The target is the large ribosomal subunit protein uL29 from Chloroflexota. The site bound in the models is almost entirely helical, and mixes nonpolar side chains with positively charged lysines and arginines.

Target sequence: MDISEIRGLSDADLEAQLLDAKQELWKIRFDLATRQEKNYSRLPATRKRIARILTVMTERQHAAADAGSDDAAQPAPAEPQKAAS

The binder is an antibody Fv, with residues numbered sequentially along each chain.

Starting design: VH: QVQLQQWGAGLLKPSETLSLTCAVYGGSLSGYFWSWIRQPPGKGLEWIGEIALGGLTNYNPSLKSRVTMSVDTSKNQFSLKVSSVTAADTAVYFCARMITEFLEDDVWGKGTTVTVSS VL: QSVLTQPPSASGTPGQRVSISCSGSSSYIRYSDVWWYQQLPGTAPKLLIFGYSKRPSGVPDRFSGSKSGTSASLAISGLRSEDEADYYCAADALVKERYVFGTGTKVTVL

Computed backbone of the complex, before any changes:
């Protein structure tokens, strides 16, 4: 998903996408650490996805702050699922 | 239970290479990233980097040019080297398996004091 | 390069509640898990809180964690003399391939 598609997402969808990307990152790291995966170039790709999502979230946070004093409560991100190991 | 035992040279001169080793007992290196963390006297914790089985590393960008980590699978050990040390590298050094968002099992070594003479 | 900022010290008398803040950029606090370490003098850090509010087995429930906006907080209720230690928040810097620790807070029991 490129940055223009990410900019089209709601705040709730951005939080869901971030959680999904974090879970993918954990899975890739686990597969590399058990040698089930040997192509570590998948790490940069997943980090890039996370960076794009965080960029859009941060821009929206800054835009809300610029529009006025931002002491208002913001939606809490969905908590990540507890990792199974 | 997984336990970590660490050792290495504790007194160095400037420009020498710091070398520390951490042995993993009660578990395998496989499936985890293994970290080194340091703490200068009276100061906070600084993450140095991590390594996984097979040699995949991630280093703190501020130290990356001087840091090398390695794994010895046959001994179930991982190691840290920091080249060109100065007094600023004086610290207690810890090995650890740090918790992640999806892995709750945190394990730390007891620390090794490294002093770099001025 | 990004720093998680904590007050350098906090204090209370036995039985009181002490809170420690941890603030940083939204990528570390709002959108990442925050965990907390206790470090007794001369020892390695011990995990107190992960997933911003979850306790590992064996950690008393008088230790609690929370997150609001760009700030995370550790609270110690029913303060005891054995709680005198340094406390560090930590977060995964996801996109920079590193963990980040807070500046640390020394808790003194008066």

All structures and binding effects described here are computed, and none is measured in a laboratory. Each variant is made from the current lead, the best design so far, and compared with it.

## Heavy-chain position 53

What does alanine in place of heavy-chain Leu53 do? Predicted binding is weaker, and the starting design remains the current lead. The leucine, in CDR-H2, rests against target Arg35, whose long side chain offers nonpolar surface beneath its charged tip. Alanine is probably too short to cover that surface, though the variant has no reliable pose to confirm this.

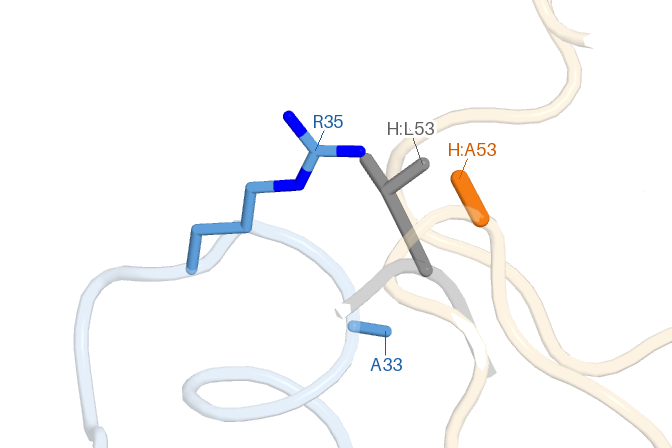
Alanine (new side chain, orange) in place of heavy-chain Leu53 (old side chain, gray), with target Ala33 and Arg35 (blue). Throughout, dashed lines are the polar contacts of just the one model drawn; the description keeps to bonds found in a majority of the models.

## Heavy-chain position 50

How does phenylalanine in place of heavy-chain Glu50 fare? Predicted affinity falls, so the mutation is dropped. This CDR-H2 glutamate forms a salt bridge with target Arg29. The variant cannot be placed with confidence, but an uncharged ring cannot keep that ion pair, which likely explains the loss.

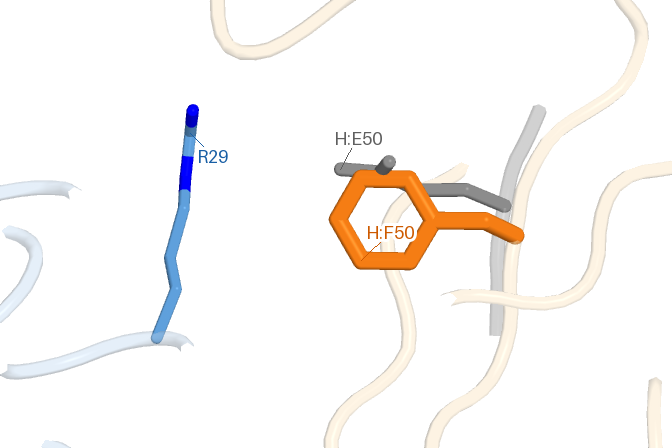
Phenylalanine in place of heavy-chain Glu50, with target Arg29.

## Heavy-chain 56 and light-chain 94

What follows from proline in place of heavy-chain Leu56 and aspartate in place of light-chain Leu94? The variant is far less likely to bind, by the model, and is discarded. In the current lead, the heavy-chain leucine touches target Leu32, Tyr40 and Leu43, while the light-chain leucine lies against target Lys22 and Leu25. Proline may distort its loop, and aspartate brings charge to a partly nonpolar patch. With no dependable pose and both mutations made together, their effects cannot be separated.

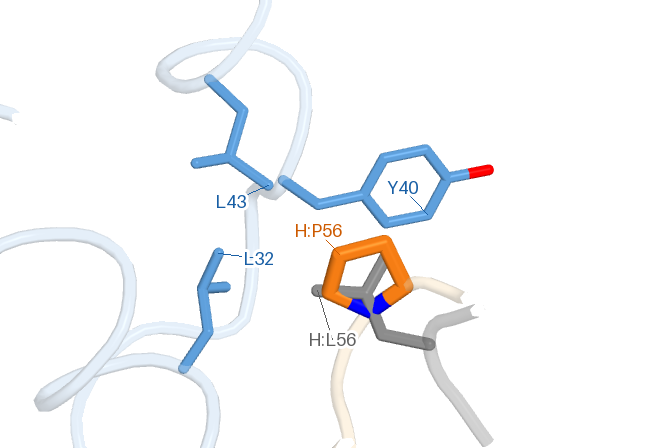
Proline in place of heavy-chain Leu56, overlaid on the earlier design's pose, with target Leu32, Tyr40 and Leu43.

## Light-chain position 95

Does threonine in place of light-chain Val95 matter? Predicted binding is about the same, and valine stays. This CDR-L3 valine sits against target Ile50 and Ala51. Threonine, similar in shape but more polar, holds no steady contact as the pose shifts, which suggests that the valine's packing contributes little here.

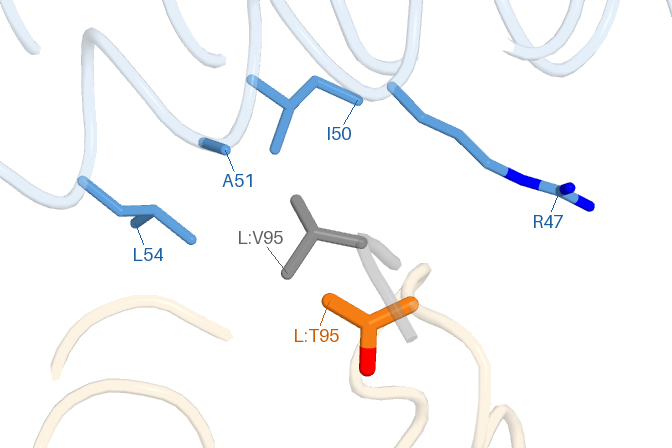
Threonine in place of light-chain Val95, with target Arg47, Ile50, Ala51 and Leu54.

## Heavy-chain positions 30 and 101

What happens with arginine in place of both heavy-chain Ser30 and heavy-chain Glu101? Predicted binding weakens, and neither mutation is kept. The serine only grazes target Ala33 and Thr34, whereas the glutamate, in CDR-H3, forms a salt bridge with target Lys22. Reversing that charge could turn attraction into repulsion, but the new pose is uncertain and either arginine may be responsible.

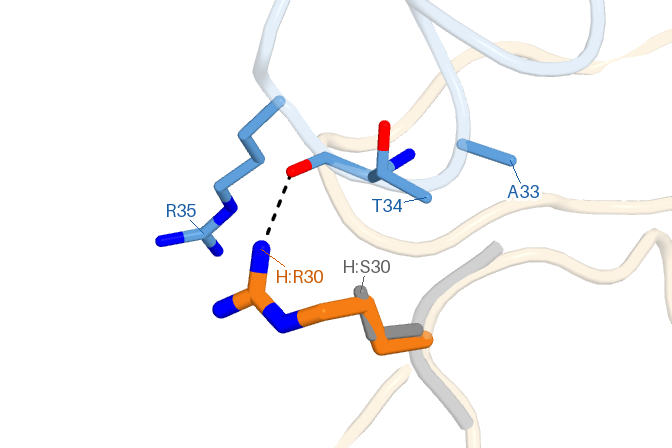
Arginine in place of heavy-chain Ser30, with target Ala33, Thr34 and Arg35.

## Light-chain position 32

What does glutamine in place of light-chain Ser32 do? Predicted affinity rises, and this variant becomes the current lead. The serine, in CDR-L1, scarcely reaches target Lys22, while glutamine forms a hydrogen bond with it. The longer side chain seems to close the gap, and its amide oxygen is a natural acceptor for a lysine.

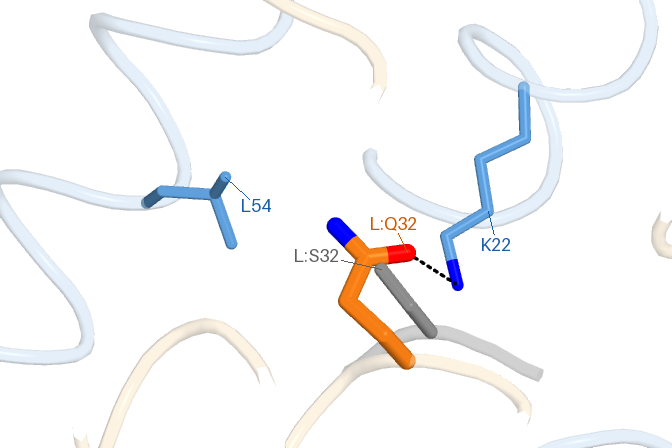
Glutamine in place of light-chain Ser32, with target Lys22 and Leu54.

## Heavy-chain positions 53 and 102

How do tyrosine in place of heavy-chain Leu53 and glutamine in place of heavy-chain Phe102 fare together? The model finds the variant less likely to bind, so the current lead stands. Tyrosine meets target Arg35 as leucine does. The phenylalanine spans target Lys22, Gln23 and Trp26, but in the shifted pose glutamine keeps only the tryptophan. Lost aromatic packing is a plausible cause, although the tyrosine may also contribute.

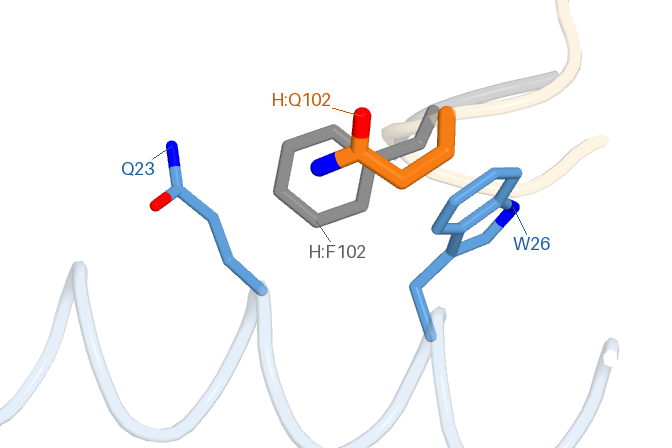
Glutamine in place of heavy-chain Phe102, with the old binder overlaid on the new pose beside target Gln23 and Trp26.

## Heavy-chain position 53 again

What does alanine in place of heavy-chain Leu53 do now that light-chain Gln32 is present? Predicted binding is again weaker, and leucine stays. No trustworthy pose emerges, but the repeat suggests that packing against target Arg35 matters in both backgrounds.

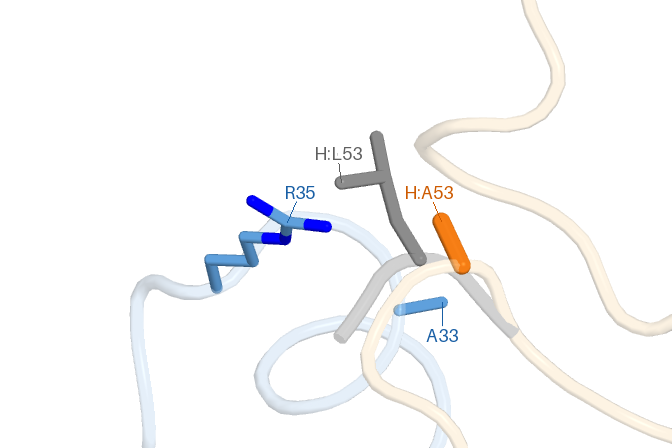
Alanine in place of heavy-chain Leu53, with target Ala33 and Arg35.

## Heavy-chain 50 and light-chain 30

What comes of glutamine in place of heavy-chain Glu50 and histidine in place of light-chain Arg30? Predicted affinity falls sharply, and the pair is dropped. In the current lead, the glutamate pairs with target Arg29, and the light-chain arginine lies against target Gln61 and hydrogen-bonds to it. Glutamine keeps glutamate's shape without its charge, and histidine lacks arginine's reach. Both contacts may suffer, but the variant's pose is too uncertain to tell.

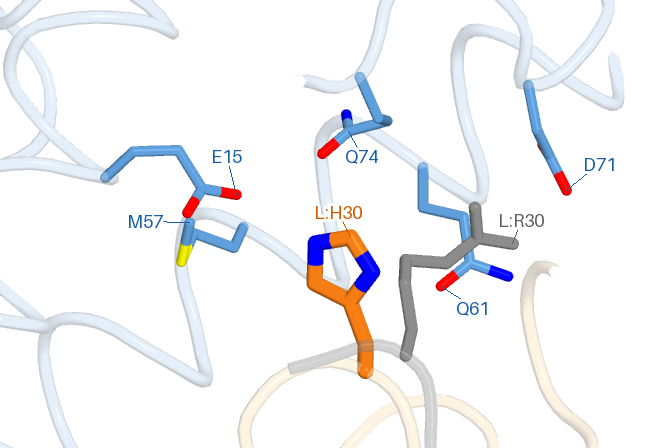
Histidine in place of light-chain Arg30, overlaid on the earlier design's pose, with target residues including Glu15, Met57 and Gln61.

## Threonine at heavy-chain 53

How does threonine in place of heavy-chain Leu53 compare? Binding is predicted to be weaker, leaving the current lead unchanged. Threonine hydrogen-bonds to the backbone of target Ala33, and its own backbone bonds to target Arg35. However, the leucine's packing is gone, as is the backbone hydrogen bond between heavy-chain Gly31 and target Ala33. The new polar contacts apparently do not repay those losses.

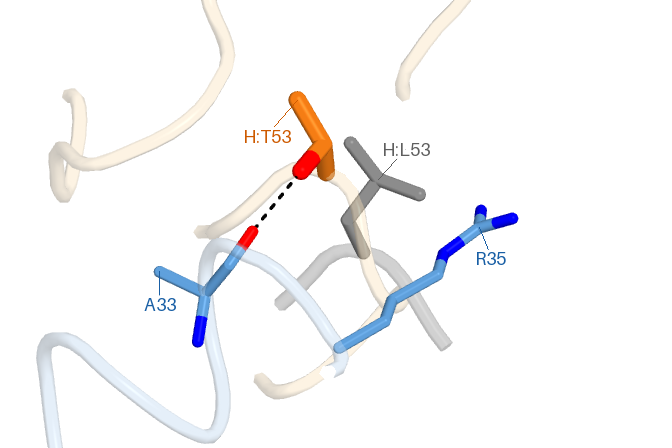
Threonine in place of heavy-chain Leu53, with target Ala33 and Arg35.

## Heavy-chain 33 and light-chain 52

What is the effect of alanine in place of heavy-chain Phe33 and lysine in place of light-chain Tyr52? By the model, binding is less likely, and neither is carried forward. The phenylalanine, in CDR-H1, leans on target Arg29, whereas alanine makes no lasting contact. The pose shifts, and heavy-chain Glu50 loses its salt bridge to that arginine while heavy-chain Gly54 gains a backbone hydrogen bond to target Tyr40. Light-chain position 52 has no steady target contact before or after, so the missing ring is the likelier cause, though it is not tested alone.

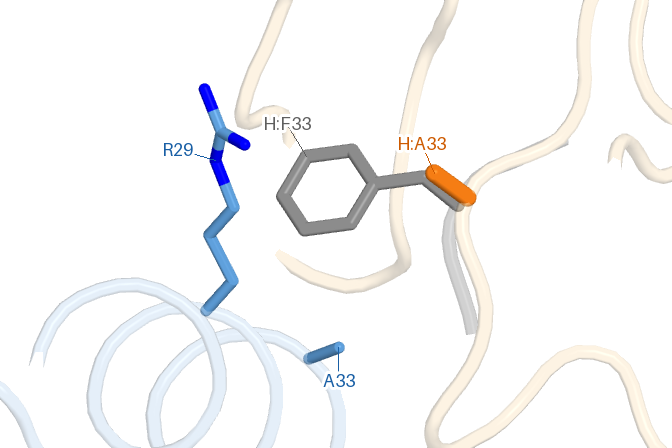
Alanine in place of heavy-chain Phe33, with target Arg29 and Ala33.

## Leucine at heavy-chain 50

What about leucine in place of heavy-chain Glu50? Predicted affinity falls, and glutamate stays. Leucine gives up the salt bridge to target Arg29 and finds no stable partner. As the pose moves, heavy-chain Glu101 also loses its salt bridge to target Lys22, and some packing on target Gln23 and Gln61 goes. New contacts with target Trp26, Ala33 and Tyr40 seem not to compensate. Like the earlier substitutions here, this points to a need for negative charge.

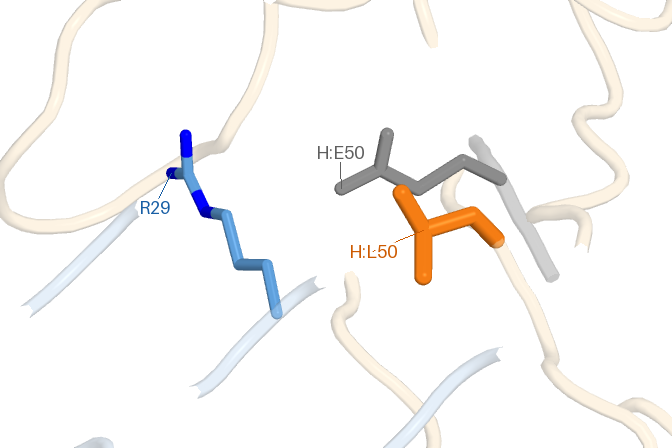
Leucine in place of heavy-chain Glu50, with target Arg29.

## Heavy-chain position 56

What does tyrosine in place of heavy-chain Leu56 do? Predicted affinity holds about level, so the current lead is retained. Its leucine touches target Leu32 and Leu43. Tyrosine keeps both and, in a shifted pose, adds target Tyr40, which also hydrogen-bonds to the heavy-chain backbone at positions 54 and 56. The contacts do not explain why these additions bring no gain.

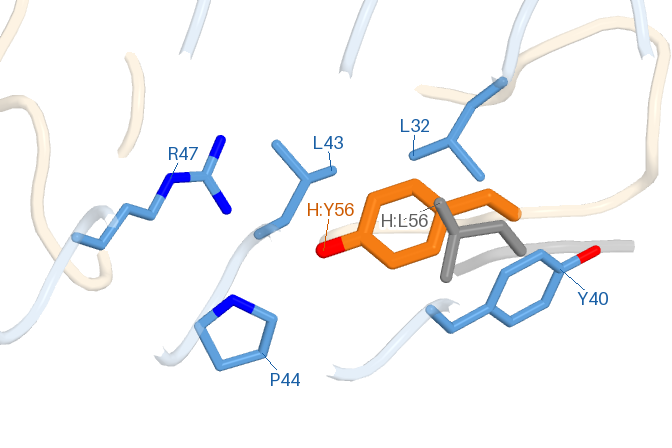
Tyrosine in place of heavy-chain Leu56, with target residues including Leu32, Tyr40 and Leu43.

## Heavy-chain 104 and light-chain 95

How do tyrosine in place of heavy-chain Glu104 and glutamate in place of light-chain Val95 fare? The variant is about as likely to bind, by the model, and is not adopted. Neither residue at heavy-chain 104 engages the target steadily. The new light-chain glutamate lies against target Ala51 and Leu54, where valine meets target Ile50 and Ala51. Light-chain Arg30 and Gln32 lose their hydrogen bonds to target Gln61 and Lys22, respectively, with no evident net cost.

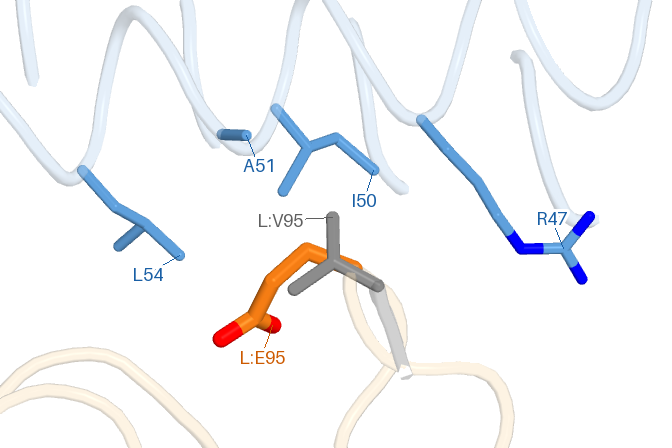
Glutamate in place of light-chain Val95, with target Arg47, Ile50, Ala51 and Leu54.

## Heavy-chain positions 33 and 101

What follows from tryptophan in place of heavy-chain Phe33 and proline in place of heavy-chain Glu101? Predicted binding is stronger, and both mutations pass into the current lead. Tryptophan keeps the packing against target Arg29 and adds a hydrogen bond to its backbone, which a phenylalanine ring cannot donate. Proline exchanges the salt bridge to target Lys22 for contact with target Trp26, and the shifted pose takes heavy-chain Phe102 off target Gln23. Proline rings often sit well on aromatic faces, so either mutation or both could supply the gain.

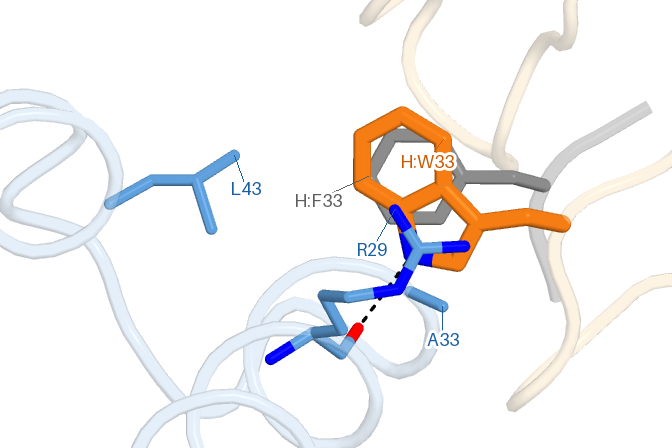
Tryptophan in place of heavy-chain Phe33, with target Arg29, Ala33 and Leu43.

## Heavy-chain positions 33 and 102

What happens with glutamine in place of heavy-chain Trp33 and isoleucine in place of heavy-chain Phe102? Predicted binding is much weaker, so both rings stay. Glutamine loses the tryptophan's hold on target Arg29 and merely brushes the surface, while isoleucine meets target Phe30 instead of Trp26. In the altered pose, target Arg29 pairs with light-chain Asp92 rather than heavy-chain Glu50. Removing both broad rings probably loosens the center of the interface, though the share of each is unknown.

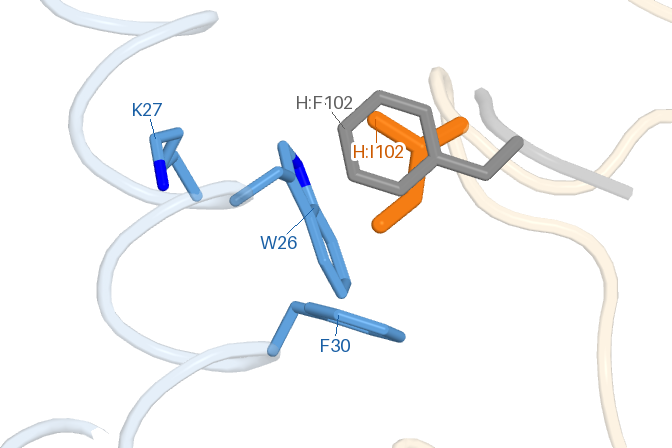
Isoleucine in place of heavy-chain Phe102, with target Trp26, Lys27 and Phe30.

## Light-chain position 92

How does phenylalanine in place of light-chain Asp92 fare? Predicted affinity rises, making this variant the current lead. The aspartate, in CDR-L3, touches target Trp26, and phenylalanine covers both that residue and target Arg29. With the change in pose, light-chain Glu97 gains packing and a salt bridge with target Arg29, and the backbone of light-chain Val95 hydrogen-bonds to target Arg47. A ring likely suits the tryptophan's surface better than a carboxylate does, and the neighboring contacts may help too.

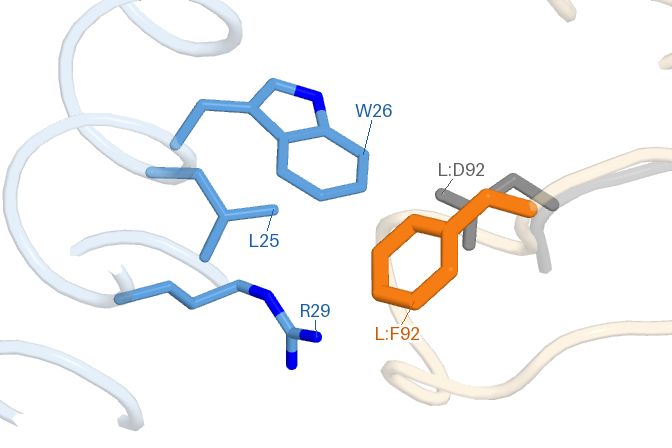
Phenylalanine in place of light-chain Asp92, with target Leu25, Trp26 and Arg29.

## Light-chain position 94

What does arginine in place of light-chain Leu94 do? The model makes binding far less likely, and leucine is kept. Both side chains lie against target Lys22, Leu25 and Ile50, but arginine brings its positive charge close to the lysine's. Repulsion, together with the cost of holding a charge on nonpolar surface, is the probable explanation.

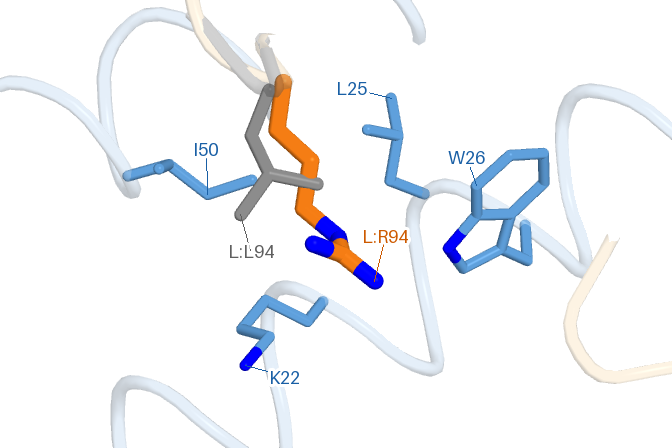
Arginine in place of light-chain Leu94, with target Lys22, Leu25, Trp26 and Ile50.

## The best design

The best design carries tryptophan in place of heavy-chain Phe33, proline in place of heavy-chain Glu101, glutamine in place of light-chain Ser32 and phenylalanine in place of light-chain Asp92. Its predicted binding is far stronger than the starting design's, and its interface is modelled with confidence.

Final design: VH: QVQLQQWGAGLLKPSETLSLTCAVYGGSLSGYWWSWIRQPPGKGLEWIGEIALGGLTNYNPSLKSRVTMSVDTSKNQFSLKVSSVTAADTAVYFCARMITPFLEDDVWGKGTTVTVSS VL: QSVLTQPPSASGTPGQRVSISCSGSSSYIRYQDVWWYQQLPGTAPKLLIFGYSKRPSGVPDRFSGSKSGTSASLAISGLRSEDEADYYCAAFALVKERYVFGTGTKVTVL

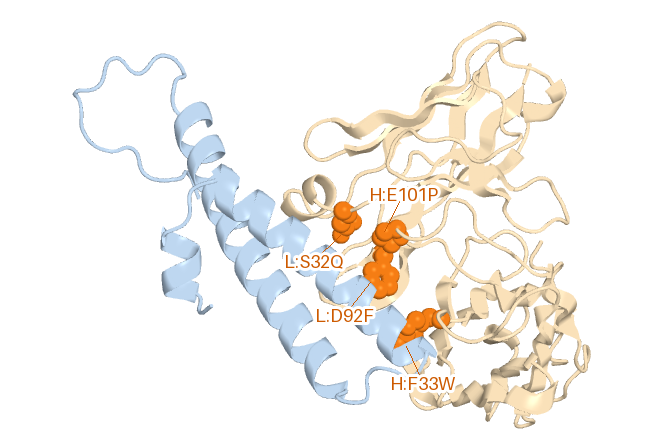
The whole final complex, with the target in pale blue, the binder in pale orange and side chains that differ from the start as orange spheres.

## What this target wants

The predictions favor rings and acids around target Trp26 and Arg29. Heavy-chain Pro101 and Phe102 and light-chain Phe92 rest on the tryptophan. The arginine is flanked by heavy-chain Trp33 and light-chain Phe92, and its charge is met by heavy-chain Glu50 and light-chain Glu97, which also pairs with target Arg47.

Around this center, they favor leucine at heavy-chain 53, against target Arg35, and at light-chain 94, against target Lys22, Leu25 and Ile50. Heavy-chain 56 accepts leucine or tyrosine, and light-chain 95 appears tolerant. Glutamine is preferred to serine at light-chain 32, although its hydrogen bond is not seen in the final interface. Light-chain Tyr31 covers target Leu18, Leu54 and Met57, but no variant tests it.

The predictions argue against removing the charge at heavy-chain 50, shortening heavy-chain 53 or placing a charge, especially a positive one, at light-chain 94. On the evidence of paired mutations, they also disfavor giving up the rings at heavy-chain 33 and 102. Extra hydrogen bonds do not by themselves ensure stronger predicted binding, particularly when packing or a salt bridge is lost in exchange.